Q: The target is an iron-sulfur cluster assembly protein from Desmospora, possibly one domain of it, and the binder is an antibody Fv. Numbering runs sequentially along each chain. What chemical problem does this site pose?
Target: MEVIIEPNTHQRLMECRPTTDAALRLAALHEGCGCGATLLYEMNWDLPQPDDLRQEVGSITVVVDRESALYFDSTLQVEHLPDANGFSLKSANQIYLSNTAL
Starting VH and VL: VH: EVQLLESGGGLVQPGGSLRLSCAASGFTFNNVLMSWVRQAPGKGLELVSDIWIFGSNPATYYSDSVKDRFTISRDDSKNTLYLQMNSLRAEDTAVYYCTVQYKIDRYYWGQGTLVTVSS VL: DIQLTQSPSSLSASVGDRVTITCRASQSLEHKGGYSLHWYQQKPGKAPKLLIYRASSLQSGVPSRFSGSGSGTDFTLTISSLQPEDFATYYCQHFSNKSFTFGGGTKVEIK

A: It is a mixed surface. Greasy target residues (M1, L53, V64, L70, Y71) lie among charged ones (R54, D65, R66, E67, D73), so a binder must cover the first without stranding the second. The starting design, our first parent, sets VH W52 and F54 on the greasy part and pairs VH D50 with target R66 and VH K103 with target D73. Both the structures and the effects discussed here are calculated from models; no experiment has tested them.

Q: The first step takes VH G55Y in CDR-H2 with VH K103G in CDR-H3. What happens?

A: The pair is predicted to bind far worse, so the parent stands. In the parent, G55 shares a backbone-to-backbone hydrogen bond with target M1, and K103 forms a salt bridge with target D73. The variant has no reliable modelled placement, so its contacts can't be read. Glycine at 103 certainly can't supply the lysine's charge, but the two mutations can't be separated.

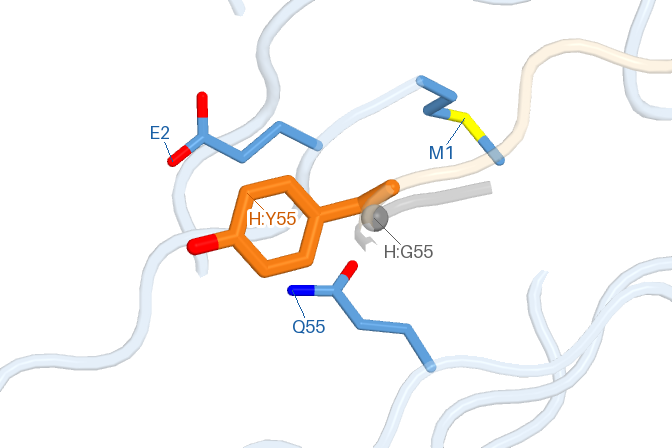
Close-up of VH G55Y with target M1, E2 and Q55; the old side chain is gray, the new one orange and the target blue. Dashes in these pictures mark polar contacts in a single prediction; the text counts only contacts that most of the models share.

Q: Next is VH F54V, a smaller greasy side chain in CDR-H2.

A: This one is disfavored by the calculation. F54 lies against target M1, L53, R54, Q55 and V64, while V54 keeps only L53. Valine is probably too small to cover the patch.

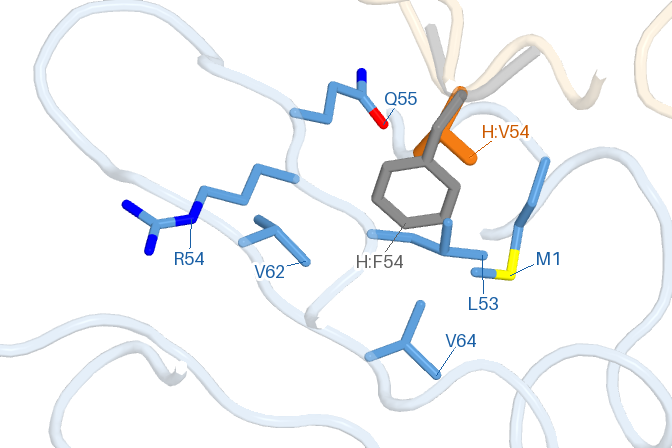
Close-up of VH F54V with target M1, L53, R54, Q55, V62 and V64.

Q: Then VH I104W in CDR-H3 joins VL K32R in CDR-L1.

A: Together they are predicted to bind better, and both carry forward into a new parent. W104 still covers target L70 and Y71 and adds E67, though it loses a backbone hydrogen bond with L70. R32 keeps its contacts with target A27, L29 and H30 and gains a salt bridge with D65, despite sitting near the like-charged R25. VL H31 gives up a hydrogen bond to E67. Wider aromatic cover and the new charge pair may both help, but the step doesn't say which matters more.

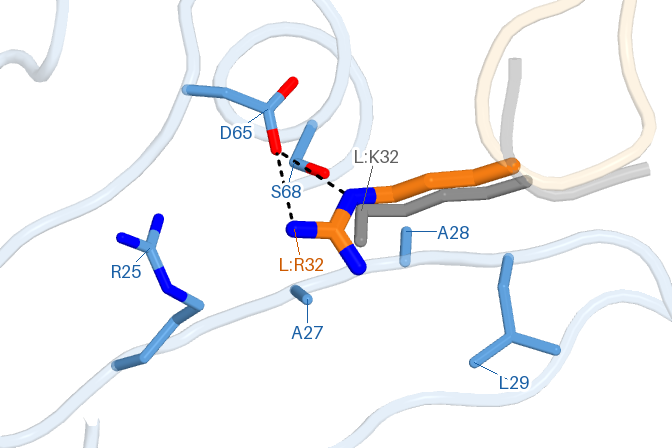
Close-up of VL K32R with target R25, A27, A28, L29, D65 and S68.

Q: On that parent, what does VH G55R do alongside VH A59S, both in CDR-H2?

A: It is expected to hurt badly. G55 again starts with its backbone bond to target M1, and A59 only grazes L53. No trustworthy pose emerges for the variant, so the contacts offer no explanation, and blame can't be assigned to either mutation.

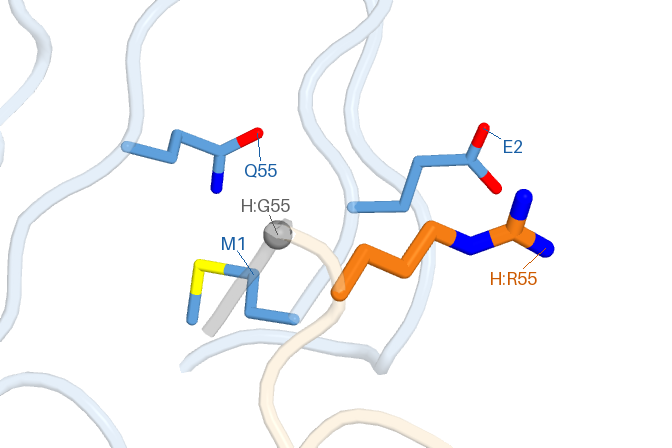
VH G55R laid onto the earlier design's pose, with target M1, E2 and Q55.

Q: VH N31F in CDR-H1 plus VL S36R in CDR-L1?

A: The calculation strongly disfavors this pair. The parent's N31 touches target M1 and hydrogen-bonds to its backbone, while S36 hydrogen-bonds to target E67. Both new side chains are much larger, but without a dependable pose their effects stay tangled.

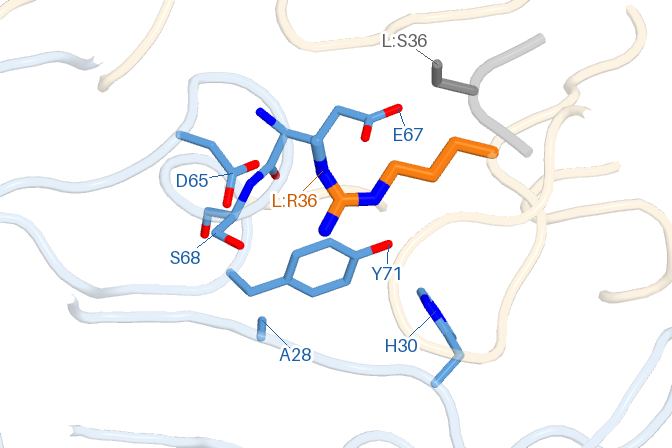
Close-up of VL S36R with target A28, H30, D65, E67, S68 and Y71.

Q: And VL S36Q with VL N97Y, the latter in CDR-L3?

A: The two are predicted to bind more weakly. Q36 rests on target E67 and hydrogen-bonds to Y71, replacing the serine's bond to E67. Y97 keeps its contact with target D51 but loses D65 and the hydrogen bond to the backbone of R66. VH W104 also leaves E67, and VL R54 leaves Y71. The lost polar link at 97 is a plausible part of the cost.

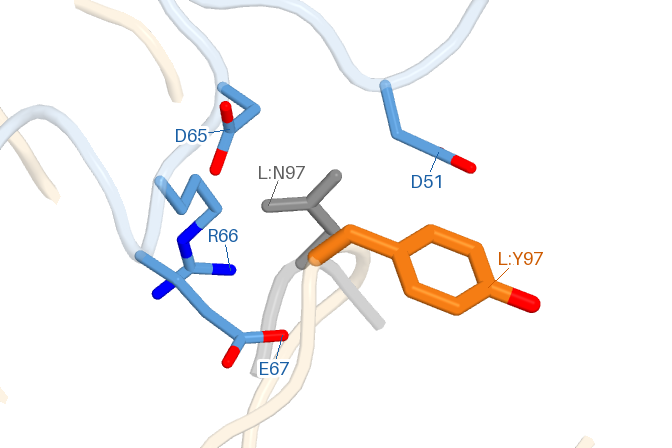
Close-up of VL N97Y with target D51, D65, R66 and E67.

Q: VH N31F returns, now with VH T28N, also in CDR-H1. Does the partner matter?

A: This pair is expected to make essentially no difference, and the parent is kept. Position 28 has no steady target contact before or after. F31 loses the asparagine's hydrogen bond and only brushes target M1, so that bond seems to be worth little. Suspicion for the earlier failure with N31F therefore leans towards VL S36R, without proof.

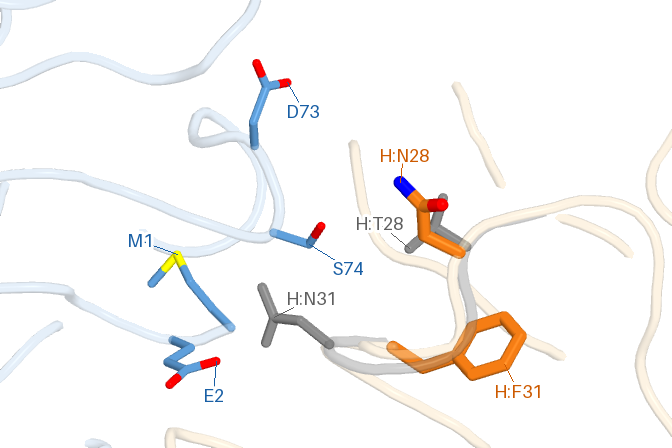
Close-up of VH N31F and T28N with target M1, E2, D73 and S74.

Q: VL G34N puts a polar side chain in CDR-L1, where glycine barely meets target H30.

A: It is predicted to bind worse, even though N34 settles against H30 and hydrogen-bonds to target Y71. Elsewhere, VH W104 loses E67, VL R54 loses Y71, and VH N31 trades its bond to the M1 backbone for one to F72. The local gain probably doesn't repay those losses.

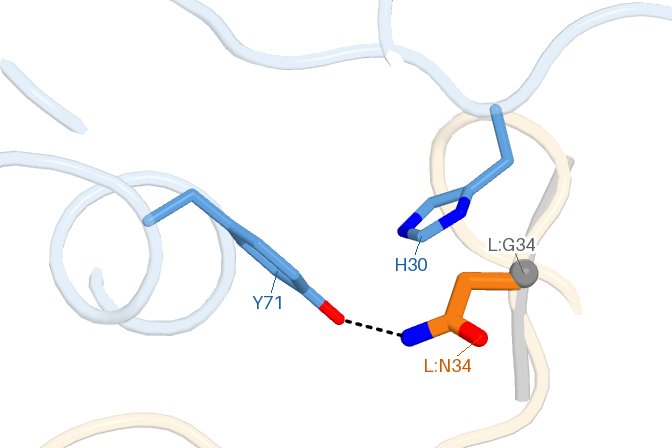
Close-up of VL G34N with target H30 and Y71.

Q: What of VH F54H with VL S96K, which sits in CDR-L3 beside target R66 and E67?

A: The pair is expected to hurt badly. F54 has its broad greasy contact to lose, and histidine is more polar. S96K brings a positive charge close to R66, but also to the negative E67. With no confident model of the variant, neither can be singled out.

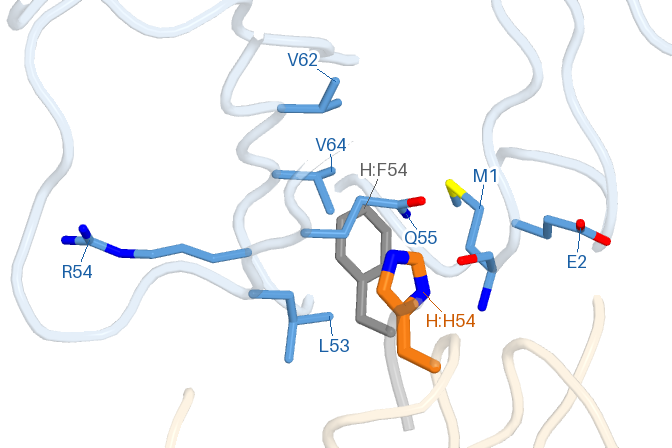
VH F54H laid onto the earlier design's pose, with target M1, E2, L53, R54, Q55, V62 and V64.

Q: VH G55T with VL H31K, in CDR-L1?

A: Far weaker binding is predicted. G55 holds its backbone bond to target M1; H31 hydrogen-bonds to target D65 and lies on D65 and E67. Lysine's charge might look suited to those acids, yet the variant's pose is too uncertain to show whether it reaches them.

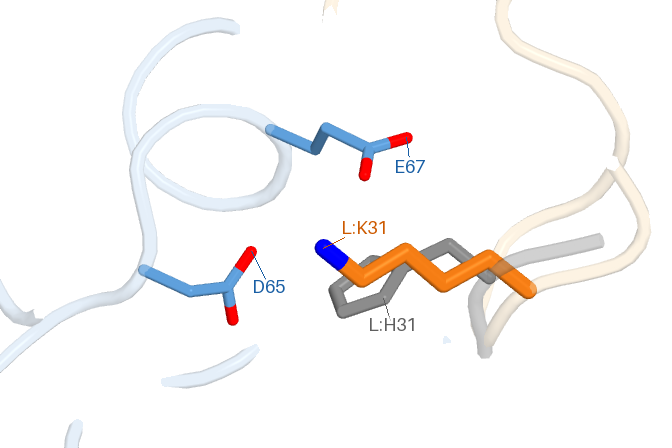
VL H31K laid onto the earlier design's pose, with target D65 and E67.

Q: Now VH W52M and VH F54L together, swapping two aromatics in CDR-H2 for flexible greasy side chains.

A: This double mutation is favored by the calculation and becomes the parent. L54 keeps every contact F54 had: target M1, L53, R54, Q55 and V64. M52 stays on L53, exchanges A69 and L70 for R66, and VL S96 gains a backbone hydrogen bond to R66. VH N31 loses its bond to M1. Leucine seems large enough to cover the patch without an aromatic ring, though the two mutations' shares aren't yet separable.

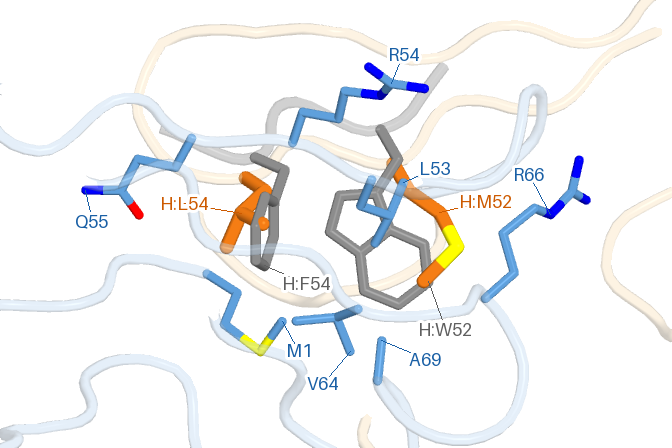
Close-up of VH F54L and W52M with target M1, L53, R54, Q55, V64, R66 and A69.

Q: VH G55L comes alone. Does a greasy side chain suit this spot?

A: It is predicted to bind far more weakly. L55 does touch target M1 and E2, but the backbone bond to M1 is gone, VH L54 leaves Q55, VH K103 no longer packs against D73, and VH W104 swaps E67 for L39. With no partner to blame, this suggests that a side chain at 55 disturbs the fit.

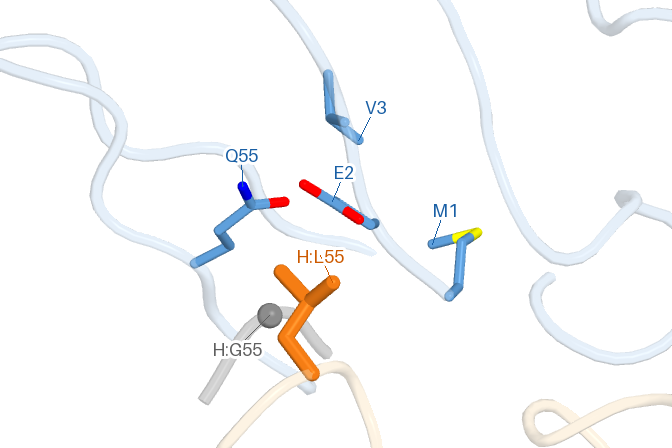
Close-up of VH G55L with target M1, E2, V3 and Q55.

Q: VH N31P, where the asparagine now only grazes target S74?

A: The mutation is expected to help and is carried forward. P31 itself makes no steady contact. Instead, VH Y102 comes to rest on target D73 and S74, and VL R54 gains a hydrogen bond to H30, while VL S36 loses its bond to E67. Proline's rigidity may favor a better loop shape, but the contacts don't establish that.

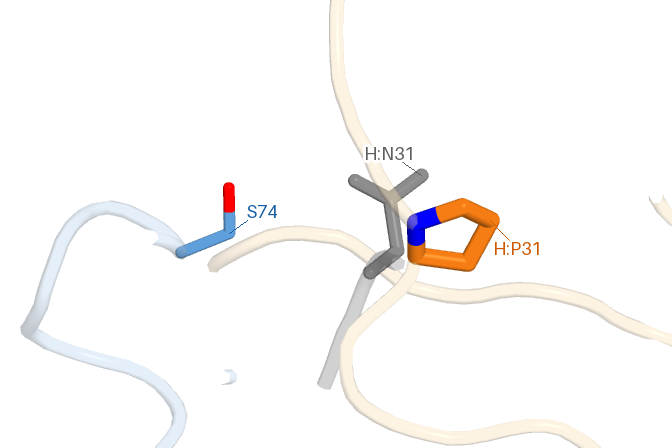
Close-up of VH N31P with target S74.

Q: VH M52W restores the original tryptophan in the current parent. Is the ring missed?

A: Apparently not: it is predicted to bind worse. W52 keeps target L53 and R66 and adds L70, but VH D50 loses its salt bridge with R66, and VH Y102 loses its contacts with D73. The extra bulk probably costs more than it covers. This isolates methionine as the better choice here.

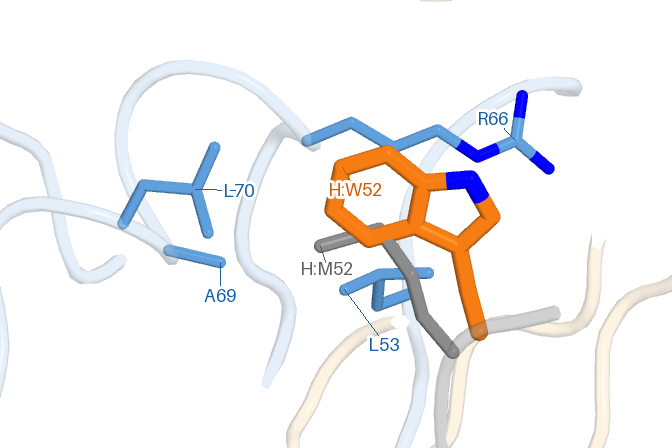
Close-up of VH M52W with target L53, R66, A69 and L70.

Q: VL F95Y and VL S99L, both in CDR-L3?

A: A large loss is expected. Y95 gains a hydrogen bond to target R66 and keeps L70, but drops E67; L99 loses a faint touch on R66. Further away, VH W104 leaves E67 and L70, and VH L54 leaves V64. The lost greasy cover may contribute, but it doesn't say which mutation is responsible.

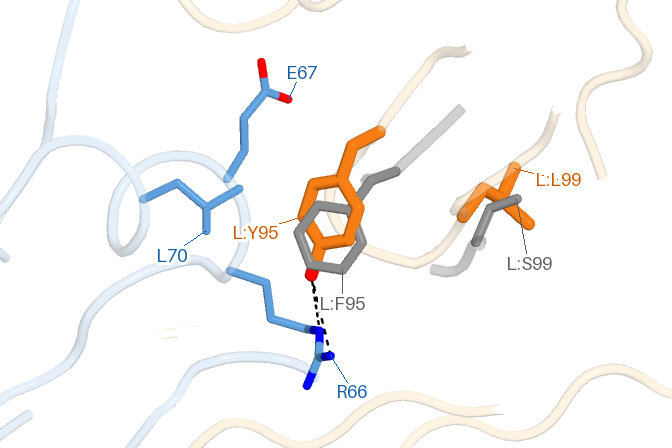
Close-up of VL F95Y and S99L with target R66, E67 and L70.

Q: VH G55Y again, this time with VL N97Q?

A: It is disfavored by the calculation. Y55 keeps the backbone bond to target M1 and adds E2 and Q55, while Q97 keeps its bonds to R66 and gains side-chain bonds to D65 and E67. VH L54 loses V64. Those local gains don't explain the result, and the pair leaves the cause open.

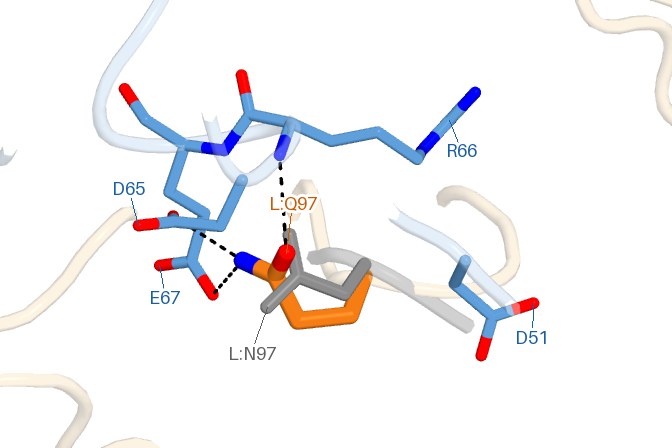
Close-up of VL N97Q with target D51, D65, R66 and E67.

Q: Finally, VL H31N with VL R54L, in CDR-L2?

A: The prediction is a draw, so the parent remains. N31 hydrogen-bonds to target E67 instead of D65. L54 keeps Y71 but loses the bond to H30, and VL K98 leaves D51. These polar contacts seem replaceable.

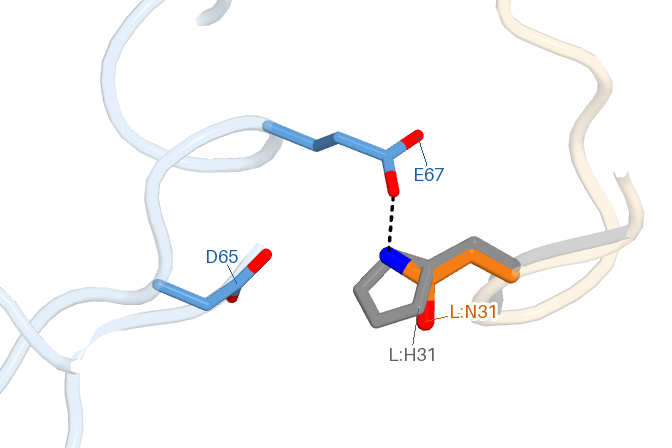
Close-up of VL H31N with target D65 and E67.

Q: Which design ends up best?

A: The parent carrying VH N31P, W52M, F54L and I104W with VL K32R. It is predicted to bind far more tightly than the start.
Final VH and VL: VH: EVQLLESGGGLVQPGGSLRLSCAASGFTFNPVLMSWVRQAPGKGLELVSDIMILGSNPATYYSDSVKDRFTISRDDSKNTLYLQMNSLRAEDTAVYYCTVQYKWDRYYWGQGTLVTVSS VL: DIQLTQSPSSLSASVGDRVTITCRASQSLEHRGGYSLHWYQQKPGKAPKLLIYRASSLQSGVPSRFSGSGSGTDFTLTISSLQPEDFATYYCQHFSNKSFTFGGGTKVEIK

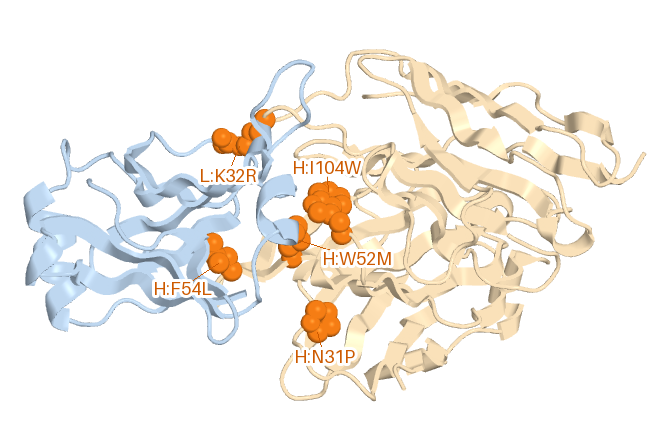
The whole final complex, target pale blue and binder pale orange, with side chains that differ from the start as orange spheres.

Q: What, then, does this target want from a binder?

A: The predictions favor medium, flexible greasy side chains in CDR-H2: methionine at VH 52, and at VH 54 leucine, which reaches M1, L53 and V64 where valine falls short. They favor keeping VH G55 bare, since every replacement tried there loses, although only leucine is tested alone. VH W104 covers L70 and Y71, and VL F95 is best left as it is, with the doubt that its one replacement came with a partner.

Charges need partners: VH D50 faces R66, VH K103 faces D73, and VL R32 faces D65 and E42. VL N97 ties down the R66 backbone, and both replacements lose, though never alone. VH 31 doesn't need its asparagine, and proline is preferred. VL 31 and 54 tolerate the one paired change that leaves them uncharged. What to avoid is bulk at VH 55, tryptophan at VH 52, and added side chains at VL 34, where even new contacts come with a predicted loss.